# Changes to an antibody Fv against a PIN domain-containing protein

The target was a PIN domain-containing protein from Micrococcales: MILLDTHVALWLLHDPGRIGPSARRALESAATVYFSPISLVETSVKRMIGRIDVPDDLDRIFVEQGLVALPLTPEHAVGVERFTSLARHDPFDRVLLAQAAVERCQLATADRRLLDLDLDWVIDARS

The starting Fv, with VH and VL each numbered sequentially: VH: EVQLQESGTELVKPGASVKISCKASGYTYEDDTMHWVKQRPEQGLEWIGYIELDDGDTKYNEKFKVKATLTADQSSSTAYMQLNSLTSEDSAVYFCKRSSVERIGRDYWGQGTTLTVSS VL: DIELTQSPSSLSASLGGKVTITCKASQDISKNLGWYQHKPGKGPRLLIHYSDTLVPGIPSRFRGSGSGRDYSFSISNLEGGDIATYYCLQAYDGYTFGGGTKLEIK

A model of the two together, with the target as the first chain:
């Protein structure tokens, strides 16, 4: 099971050529590929302030591509505290990492700060 | 209103190297890539590769992996493409293209740099 | 490597008419195909992405469709400003342009 971070989910939709061949094989062989509602919050907030220009029905588009929503739980929300070195990191990415940790999923990301944690369940989307 | 300005037309001899620049102005996004595209007369467009502007990570079309080297200077908002061991087959117009996944459906292109390799 | 076969290589049409261009991929590319307009002296312009999604600000007389390996692009109510070369581009695995279609309006 693999959870996508926000940018990787957007890559898969719009620019999958940025996904590396090893990561693509992992995504294709995974039983389930998740997206998070927190990624929809991130894109919605950014769209409201003019920072992003993505479809407003992004949730339907992700489901159409075969992605499954991974619901946000209170345990996921407080799970951000597990990673103290990320205290000042982007809160959306912190929640995504926490969701993957709590649900025992892999997280696919290209974010160097997340990859530099050297967690074996955090995979490089560009590899 | 991102604008891309490429370096000017180049006339070079076979065997030489050239470095083409692409400077961005206007607002930039953190997850931006700079792509390079070759256009030869009558042959259409070929993708060369891209560079990620924030960390310098690159991906190349295998055909160009030896021919081209992509670099970027984030402080000057400038991307570069060096072409080595030039031959007449390298004579073309070279475009830079800036893409962001946070601006789906929006590409920004440079004006093109004409390279002529002549003996 | 994914190949794109774009057809036809050139078209001639009348003002107000309609043209259709096709692009066939060597494998399923899951709608990861865009359509570009390229006029001399300018950089290419993206018209359609994800096979059928119109770029904001592009007139609705430009239309795309298709899935899997087979993709189609049309221009209705042709105008003089539509004289250009049109390219498909796949972005599923690497990046590949089609061979281009040169549009003339008589």
């Amino acid at each position: 099971m693999i959870l996508l971070d926000t940018h990787v989910a957007l890559w898969l939709l719009h620019d999958p050529g940025r996904i590396g061949p090893s990561a693509r094989r992992a995504l294709e062989s995974a039983a389930t590929v998740y997206f998070s509602p927190i990624s929809l919050v991130e894109t919605s907030v950014k769209r409201m302030i003019g920072r992003i220009d993505v479809p407003d029905d992004l949730d339907r588009i992700f489901v159409e591509q075969g992605l499954v929503a991974l619901p946000l739980t209170p345990e996921h929300a407080v799970g951000v505290e597990r990673f103290t070195s990320l205290a000042r990191h982007d809160p959306f990415d912190r929640v995504l990492l926490a969701q993957a940790a709590v649900e025992r999923c892999q997280l696919a990301t290209a974010d160097r700060r997340l990859l530099d944690l050297d967690l074996d369940w955090v995979i490089d989307a560009r590899s | 209103e991102v604008q891309l300005q490429e370096s000017g037309t180049e006339l070079v001899k076979p065997g030489a190297s050239v470095k083409i620049s692409c400077k961005a102005s206007g607002y930039t996004y953190e997850d931006d890539t700079m792509h390079w595209v070759k256009q030869r007369p009558e042959q259409g467009l070929e993708w060369i590769g891209y560079i990620e502007l924030d960390d310098g990570d690159t991906k190349y079309n295998e055909k160009f992996k030896v021919k081209a080297t992509l670099t970027a200077d984030q402080s000057s908002s400038t991307a570069y493409m060096q072409l080595n061991s030039l031959t007449s087959e390298d004579s073309a117009v070279y475009f830079c293209k800036r893409s962001s996944v946070e601006r789906i459906g929006r590409d920004y292109w440079g004006q093109g740099t004409t390279l002529t390799v002549s003996s | 490597d994914i190949e794109l076969t774009q057809s036809p290589s050139s078209l001639s049409a009348s003002l107000g008419g309609k043209v259709t261009i096709t692009c066939k991929a060597s494998q399923d590319i899951s709608k990861n195909l865009g359509w570009y307009q390229h006029k001399p002296g300018k950089g290419p312009r993206l018209l359609i992405h994800y096979s059928d999604t119109l770029v904001p600000g592009i007139p609705s007389r430009f239309r795309g469709s298709g899935s899997g390996r087979d993709y189609s692009f049309s221009i209705s109510n042709l105008e003089g400003g539509d004289i250009a070369t049109y390219y498909c581009l796949q972005a599923y695995d690497g990046y590949t342009f089609g061979g281009g279609t040169k549009l003339e309006i008589k």

Every structure and binding label here came from prediction, not measurement.

## Trial 1: V to F at VH position 101

This variant was annotated as sharply lowering predicted affinity. VH V101 had rested against target L10 and W11. With phenylalanine, the binder could not be placed reliably, so it was only an inference that the ring overfilled this hydrophobic spot.

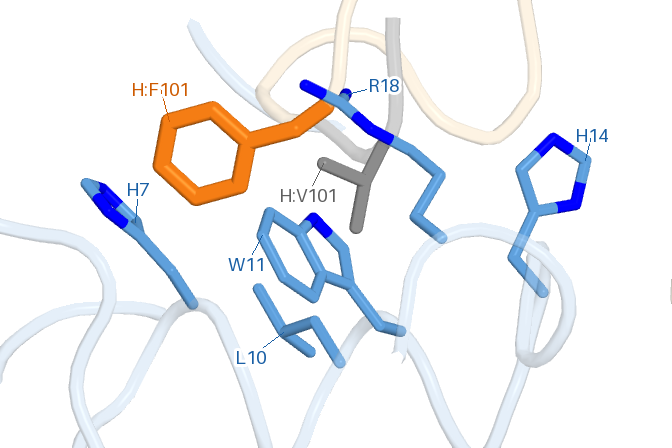
V to F at VH position 101, old side chain gray and new orange, with target residues including L10 and W11 in blue. Here and below, any dashes link polar atoms that lie close in one sampled model; the description keeps to bonds found in a majority of the models.

## Trial 2: E to L at VH position 52, R to H at VH position 103

These changes seemed to leave predicted affinity far lower. VH E52 had formed salt bridges with target R18 and R126, while VH R103 had hydrogen-bonded to the target's G50 backbone. No dependable pose emerged. Lost charge pairing was a plausible cause, but neither change was isolated.

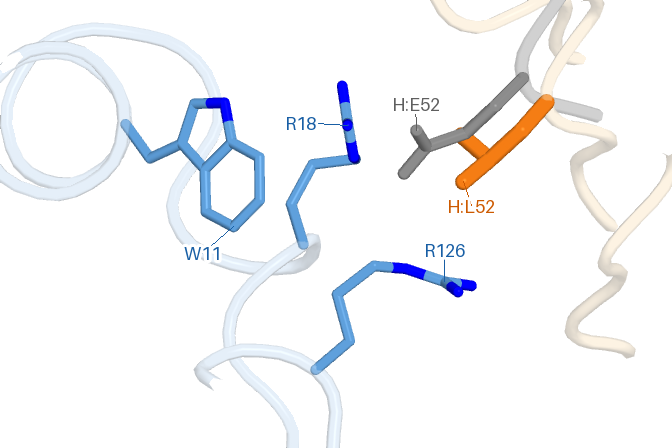
E to L at VH position 52, with target W11, R18 and R126.

## Trial 3: Y to Q at VH position 29, D to Q at VH position 57

In this variant, the binder's modelled hold was about unchanged, and the start remained the incumbent. VH Q29 only grazed target R51, where tyrosine had packed. VH Q57 replaced packing and a salt bridge at target R126 with a hydrogen bond, perhaps an adequate substitute.

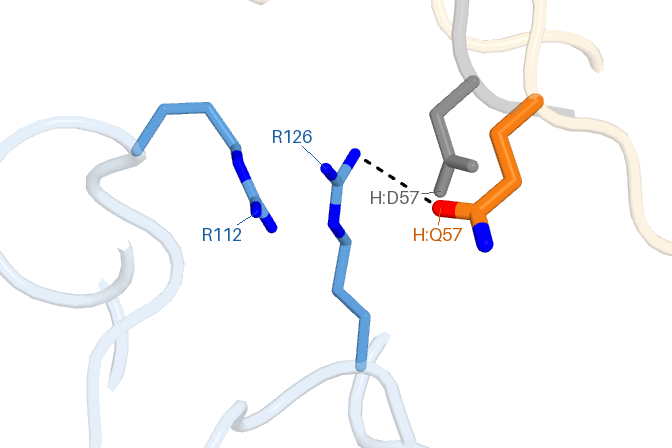
D to Q at VH position 57, with target R112 and R126.

## Trial 4: G to L at VH position 105, T to Y at VL position 53

Relative to the incumbent, predicted affinity was greatly raised, and both changes were kept. Glycine had merely brushed target H14, whereas VH L105 lay against target D53, V54 and P55, pairing backbones with D53. Threonine had lacked a steady partner, whereas VL Y53 packed against target P55 and D57 and hydrogen-bonded to D56.

Covering this loop with larger side chains probably helped, although the pose also shifted and the credit could not be divided.

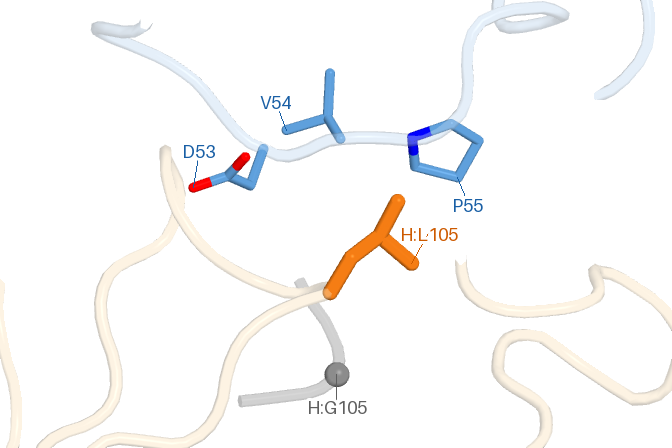
G to L at VH position 105, with target D53, V54 and P55.

## Trial 5: D to L at VH position 31, Y to H at VL position 53

With these changes, predicted binding suffered. VH L31 exchanged a hydrogen bond to target H7 for packing against H7 and W11. VL H53 met target I61 instead of the P55 to D57 stretch. Either loss of polar contact could have mattered.

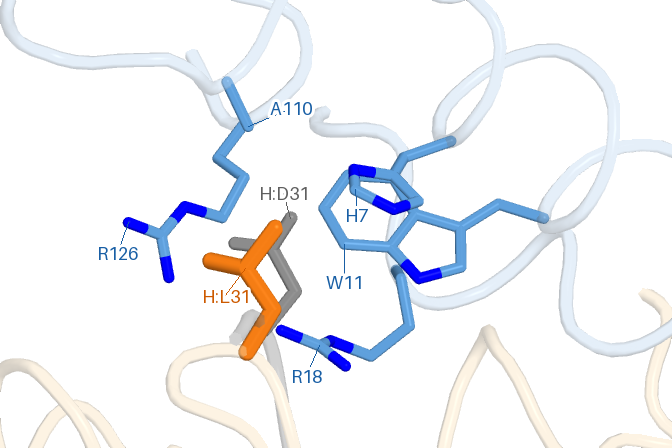
D to L at VH position 31, with target H7, W11 and R18.

## Trial 6: N to L at VL position 32

Per the model, this change probably enhanced recognition, and it joined the incumbent. Asparagine had hydrogen-bonded to the backbone of target L12 and H14 and touched L13 and P16. Leucine kept only the L13 contact, while VL Y50 gained packing against target E64. A better hydrophobic match apparently outweighed the lost bonds.

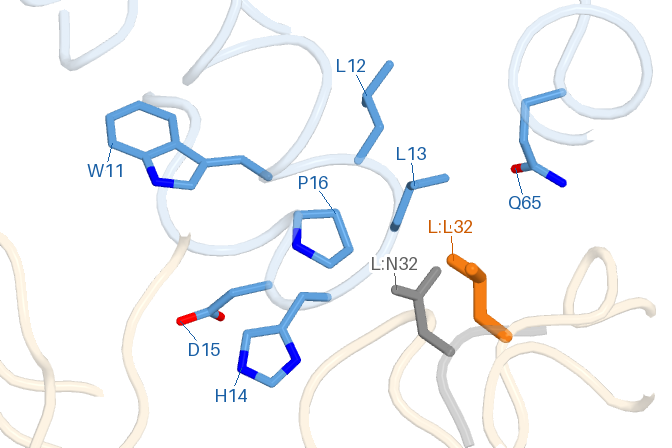
N to L at VL position 32, with target L12, L13, H14 and P16.

## Trial 7: R to K at VH position 106, Y to P at VL position 53

This variant was annotated as strongly affinity-lowering in the prediction. VH K106 preserved arginine's salt bridge with target D53, but VL P53 lost tyrosine's grip on target P55, D56 and D57. Proline, short and unable to donate hydrogen bonds, was the likelier cause, though it was not tested alone.

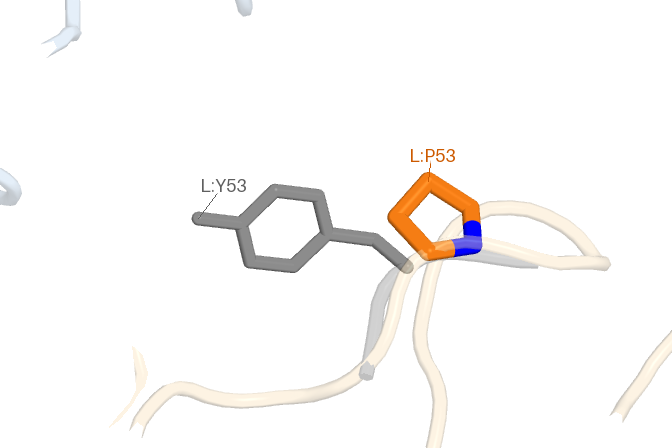
Y to P at VL position 53, with the old binder overlaid on the new pose.

## Trial 8: Y to R at VL position 92, Y to F at VL position 95

The pair appeared to leave computed affinity higher, and both were carried forward. VL position 92 only skimmed target P16, before and after. Lacking the hydroxyl, VL F95 packed against target D15 instead of hydrogen-bonding to it and the H14 backbone. VH Y50 gained a hydrogen bond to target D15, possibly compensating. Neither change could be credited separately.

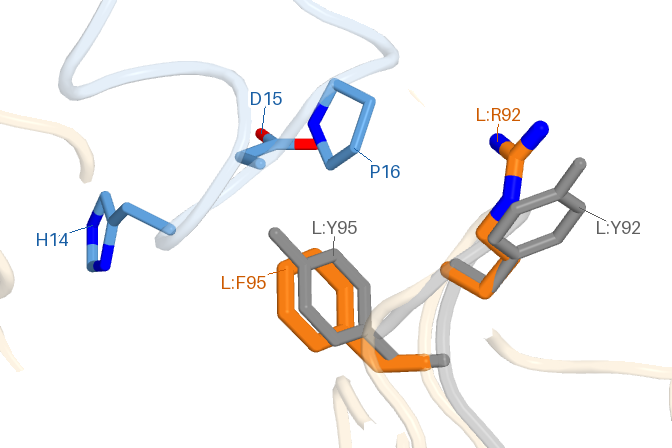
Y to R at VL position 92 and Y to F at VL position 95, with target H14, D15 and P16.

## Trial 9: L to D at VL position 32

In this variant, the binder's predicted hold was weaker. Leucine had packed against target L13, but aspartate scarcely reached L12, L13 or P16. Together with the asparagine comparison, this suggested a site that preferred a nonpolar partner.

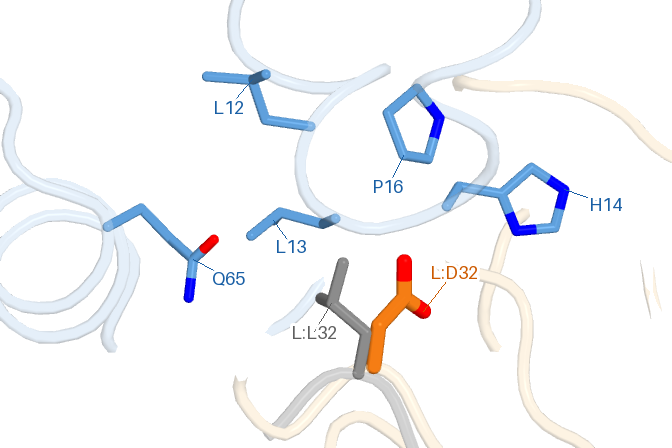
L to D at VL position 32, with target L12, L13 and P16.

## Trial 10: D to T at VH position 31

Against the incumbent, expected affinity was neither clearly raised nor lowered, so aspartate stayed. Threonine kept the backbone hydrogen bond to target R18 but lost the bond to H7. The salt bridge from VH E102 to target K46 also disappeared, suggesting that neither lost contact was essential.

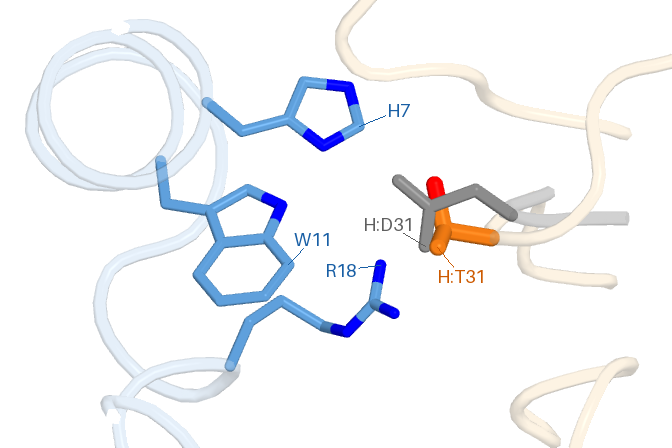
D to T at VH position 31, with target H7, W11 and R18.

## Trial 11: S to L at VL position 30, Y to L at VL position 53

As for this pair, modelled binding suffered. VL L30 retained serine's backbone hydrogen bond to target Q65. VL L53 still touched target P55 but no longer D56 or D57. The missing ring and hydroxyl offered the readier explanation, without excluding the other change.

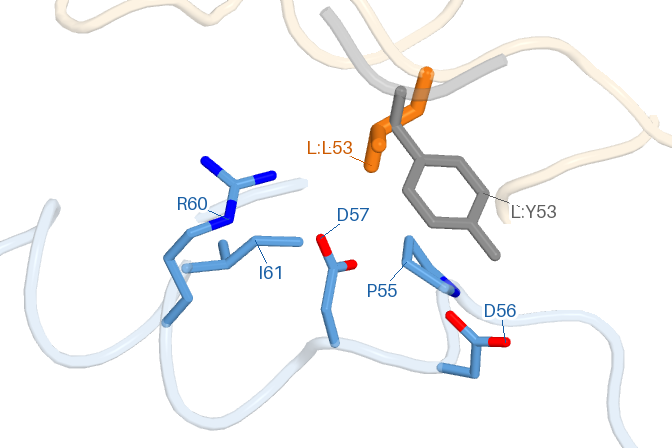
Y to L at VL position 53, with target P55, D56 and D57.

## Trial 12: L to D at VH position 105, Y to L at VL position 53

Per the model, these changes probably impaired recognition severely. VL L53 again reached only target P55. VH D105 gave up packing against target V54 and P55, lost the backbone pairing with D53, and set a negative charge beside that acid. The steeper fall than in trial 11, which shared VL L53, suggested an added cost from aspartate.

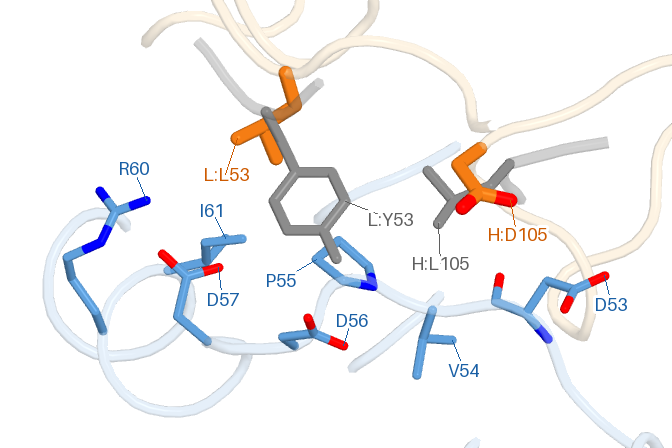
L to D at VH position 105 and Y to L at VL position 53, with target D53 through D57.

## Trial 13: D to E at VH position 31

This variant was annotated as roughly preserving predicted affinity, and the incumbent stood. Like threonine, glutamate lost the hydrogen bond to target H7 while its backbone still bonded to target R18. The position seemed tolerant of different polar side chains.

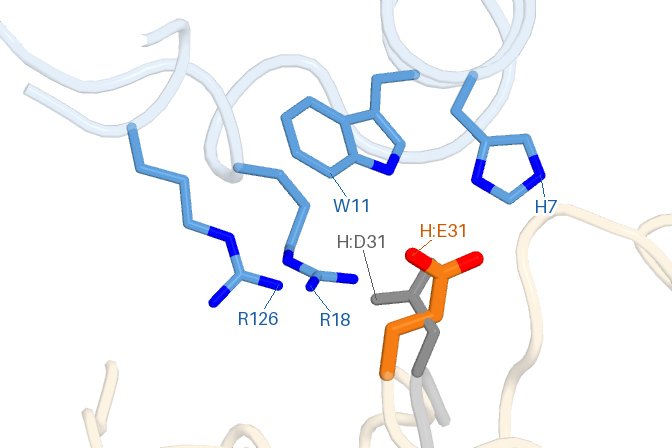
D to E at VH position 31, with target H7, W11 and R18.

## Trial 14: E to Y at VH position 102, Y to N at VL position 50

These changes seemed to leave computed affinity much lower. VH Y102 kept contacts with target H7, I52 and D53 but lost the K46 salt bridge. VL Y50 had packed against target I61 and Q65 and hydrogen-bonded to E64 and Q65; the shorter asparagine hardly reached them. Since trial 10 had tolerated losing that bridge, it seemed an insufficient explanation alone.

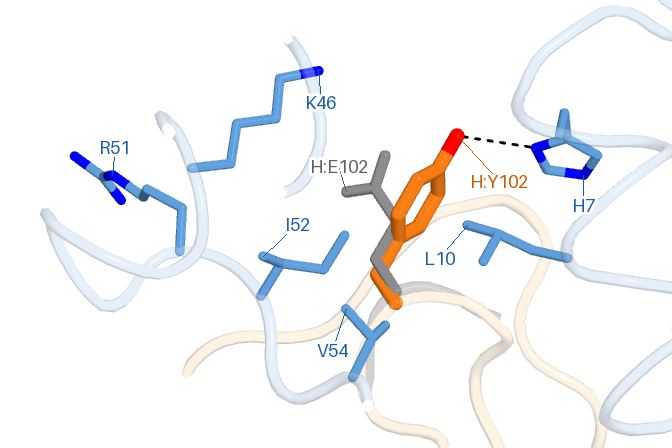
E to Y at VH position 102, with target H7, K46 and I52.

## Trial 15: Y to L at VL position 50

In this variant, the binder's modelled hold was weaker. Leucine packed against target L13 and I61 but could not supply tyrosine's hydrogen bonds to E64 and Q65. VL D52 also lost its salt bridge with target R60. Hydrophobic contact alone apparently did not satisfy this partly polar surface.

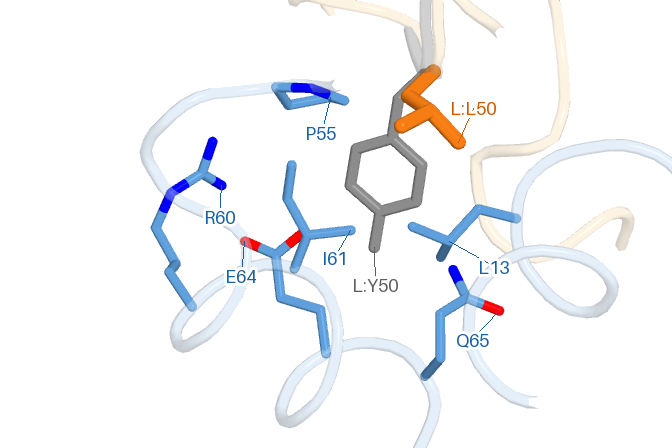
Y to L at VL position 50, with target L13, I61, E64 and Q65.

## The final design and what the predictions favored

The best design came from trial 8 and was predicted to bind far better than the start. It carried VH L105 and VL L32, Y53, R92 and F95: VH: EVQLQESGTELVKPGASVKISCKASGYTYEDDTMHWVKQRPEQGLEWIGYIELDDGDTKYNEKFKVKATLTADQSSSTAYMQLNSLTSEDSAVYFCKRSSVERILRDYWGQGTTLTVSS VL: DIELTQSPSSLSASLGGKVTITCKASQDISKLLGWYQHKPGKGPRLLIHYSDYLVPGIPSRFRGSGSGRDYSFSISNLEGGDIATYYCLQARDGFTFGGGTKLEIK

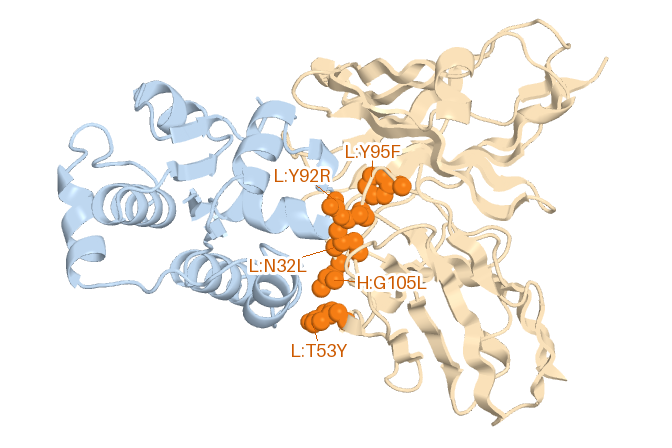
The final complex, target pale blue and binder pale orange, with side chains that differ from the start as orange spheres.

VH positions 101 to 105 formed the center of the modelled interface, spanning the target's helical surface around L10 and its loop around D53. The predictions favored compact valine at VH 101 and, in combination, leucine at VH 105 with tyrosine at VL 53 along that loop. They also favored nonpolar leucine at VL 32 against target L13, and tyrosine at VL 50 for both packing and hydrogen bonding.

Acidic VH E52, D55 and D57 met target R126, and VH E102 met target K46, though none was tested alone. VL R92 and F95 were supported only as a pair, while VH 31 accepted D, T or E.

The predictions argued against phenylalanine at VH 101, aspartate at VL 32 and leucine at VL 50. Paired changes also counseled against an acid at VH 105 or giving up tyrosine at VL 53.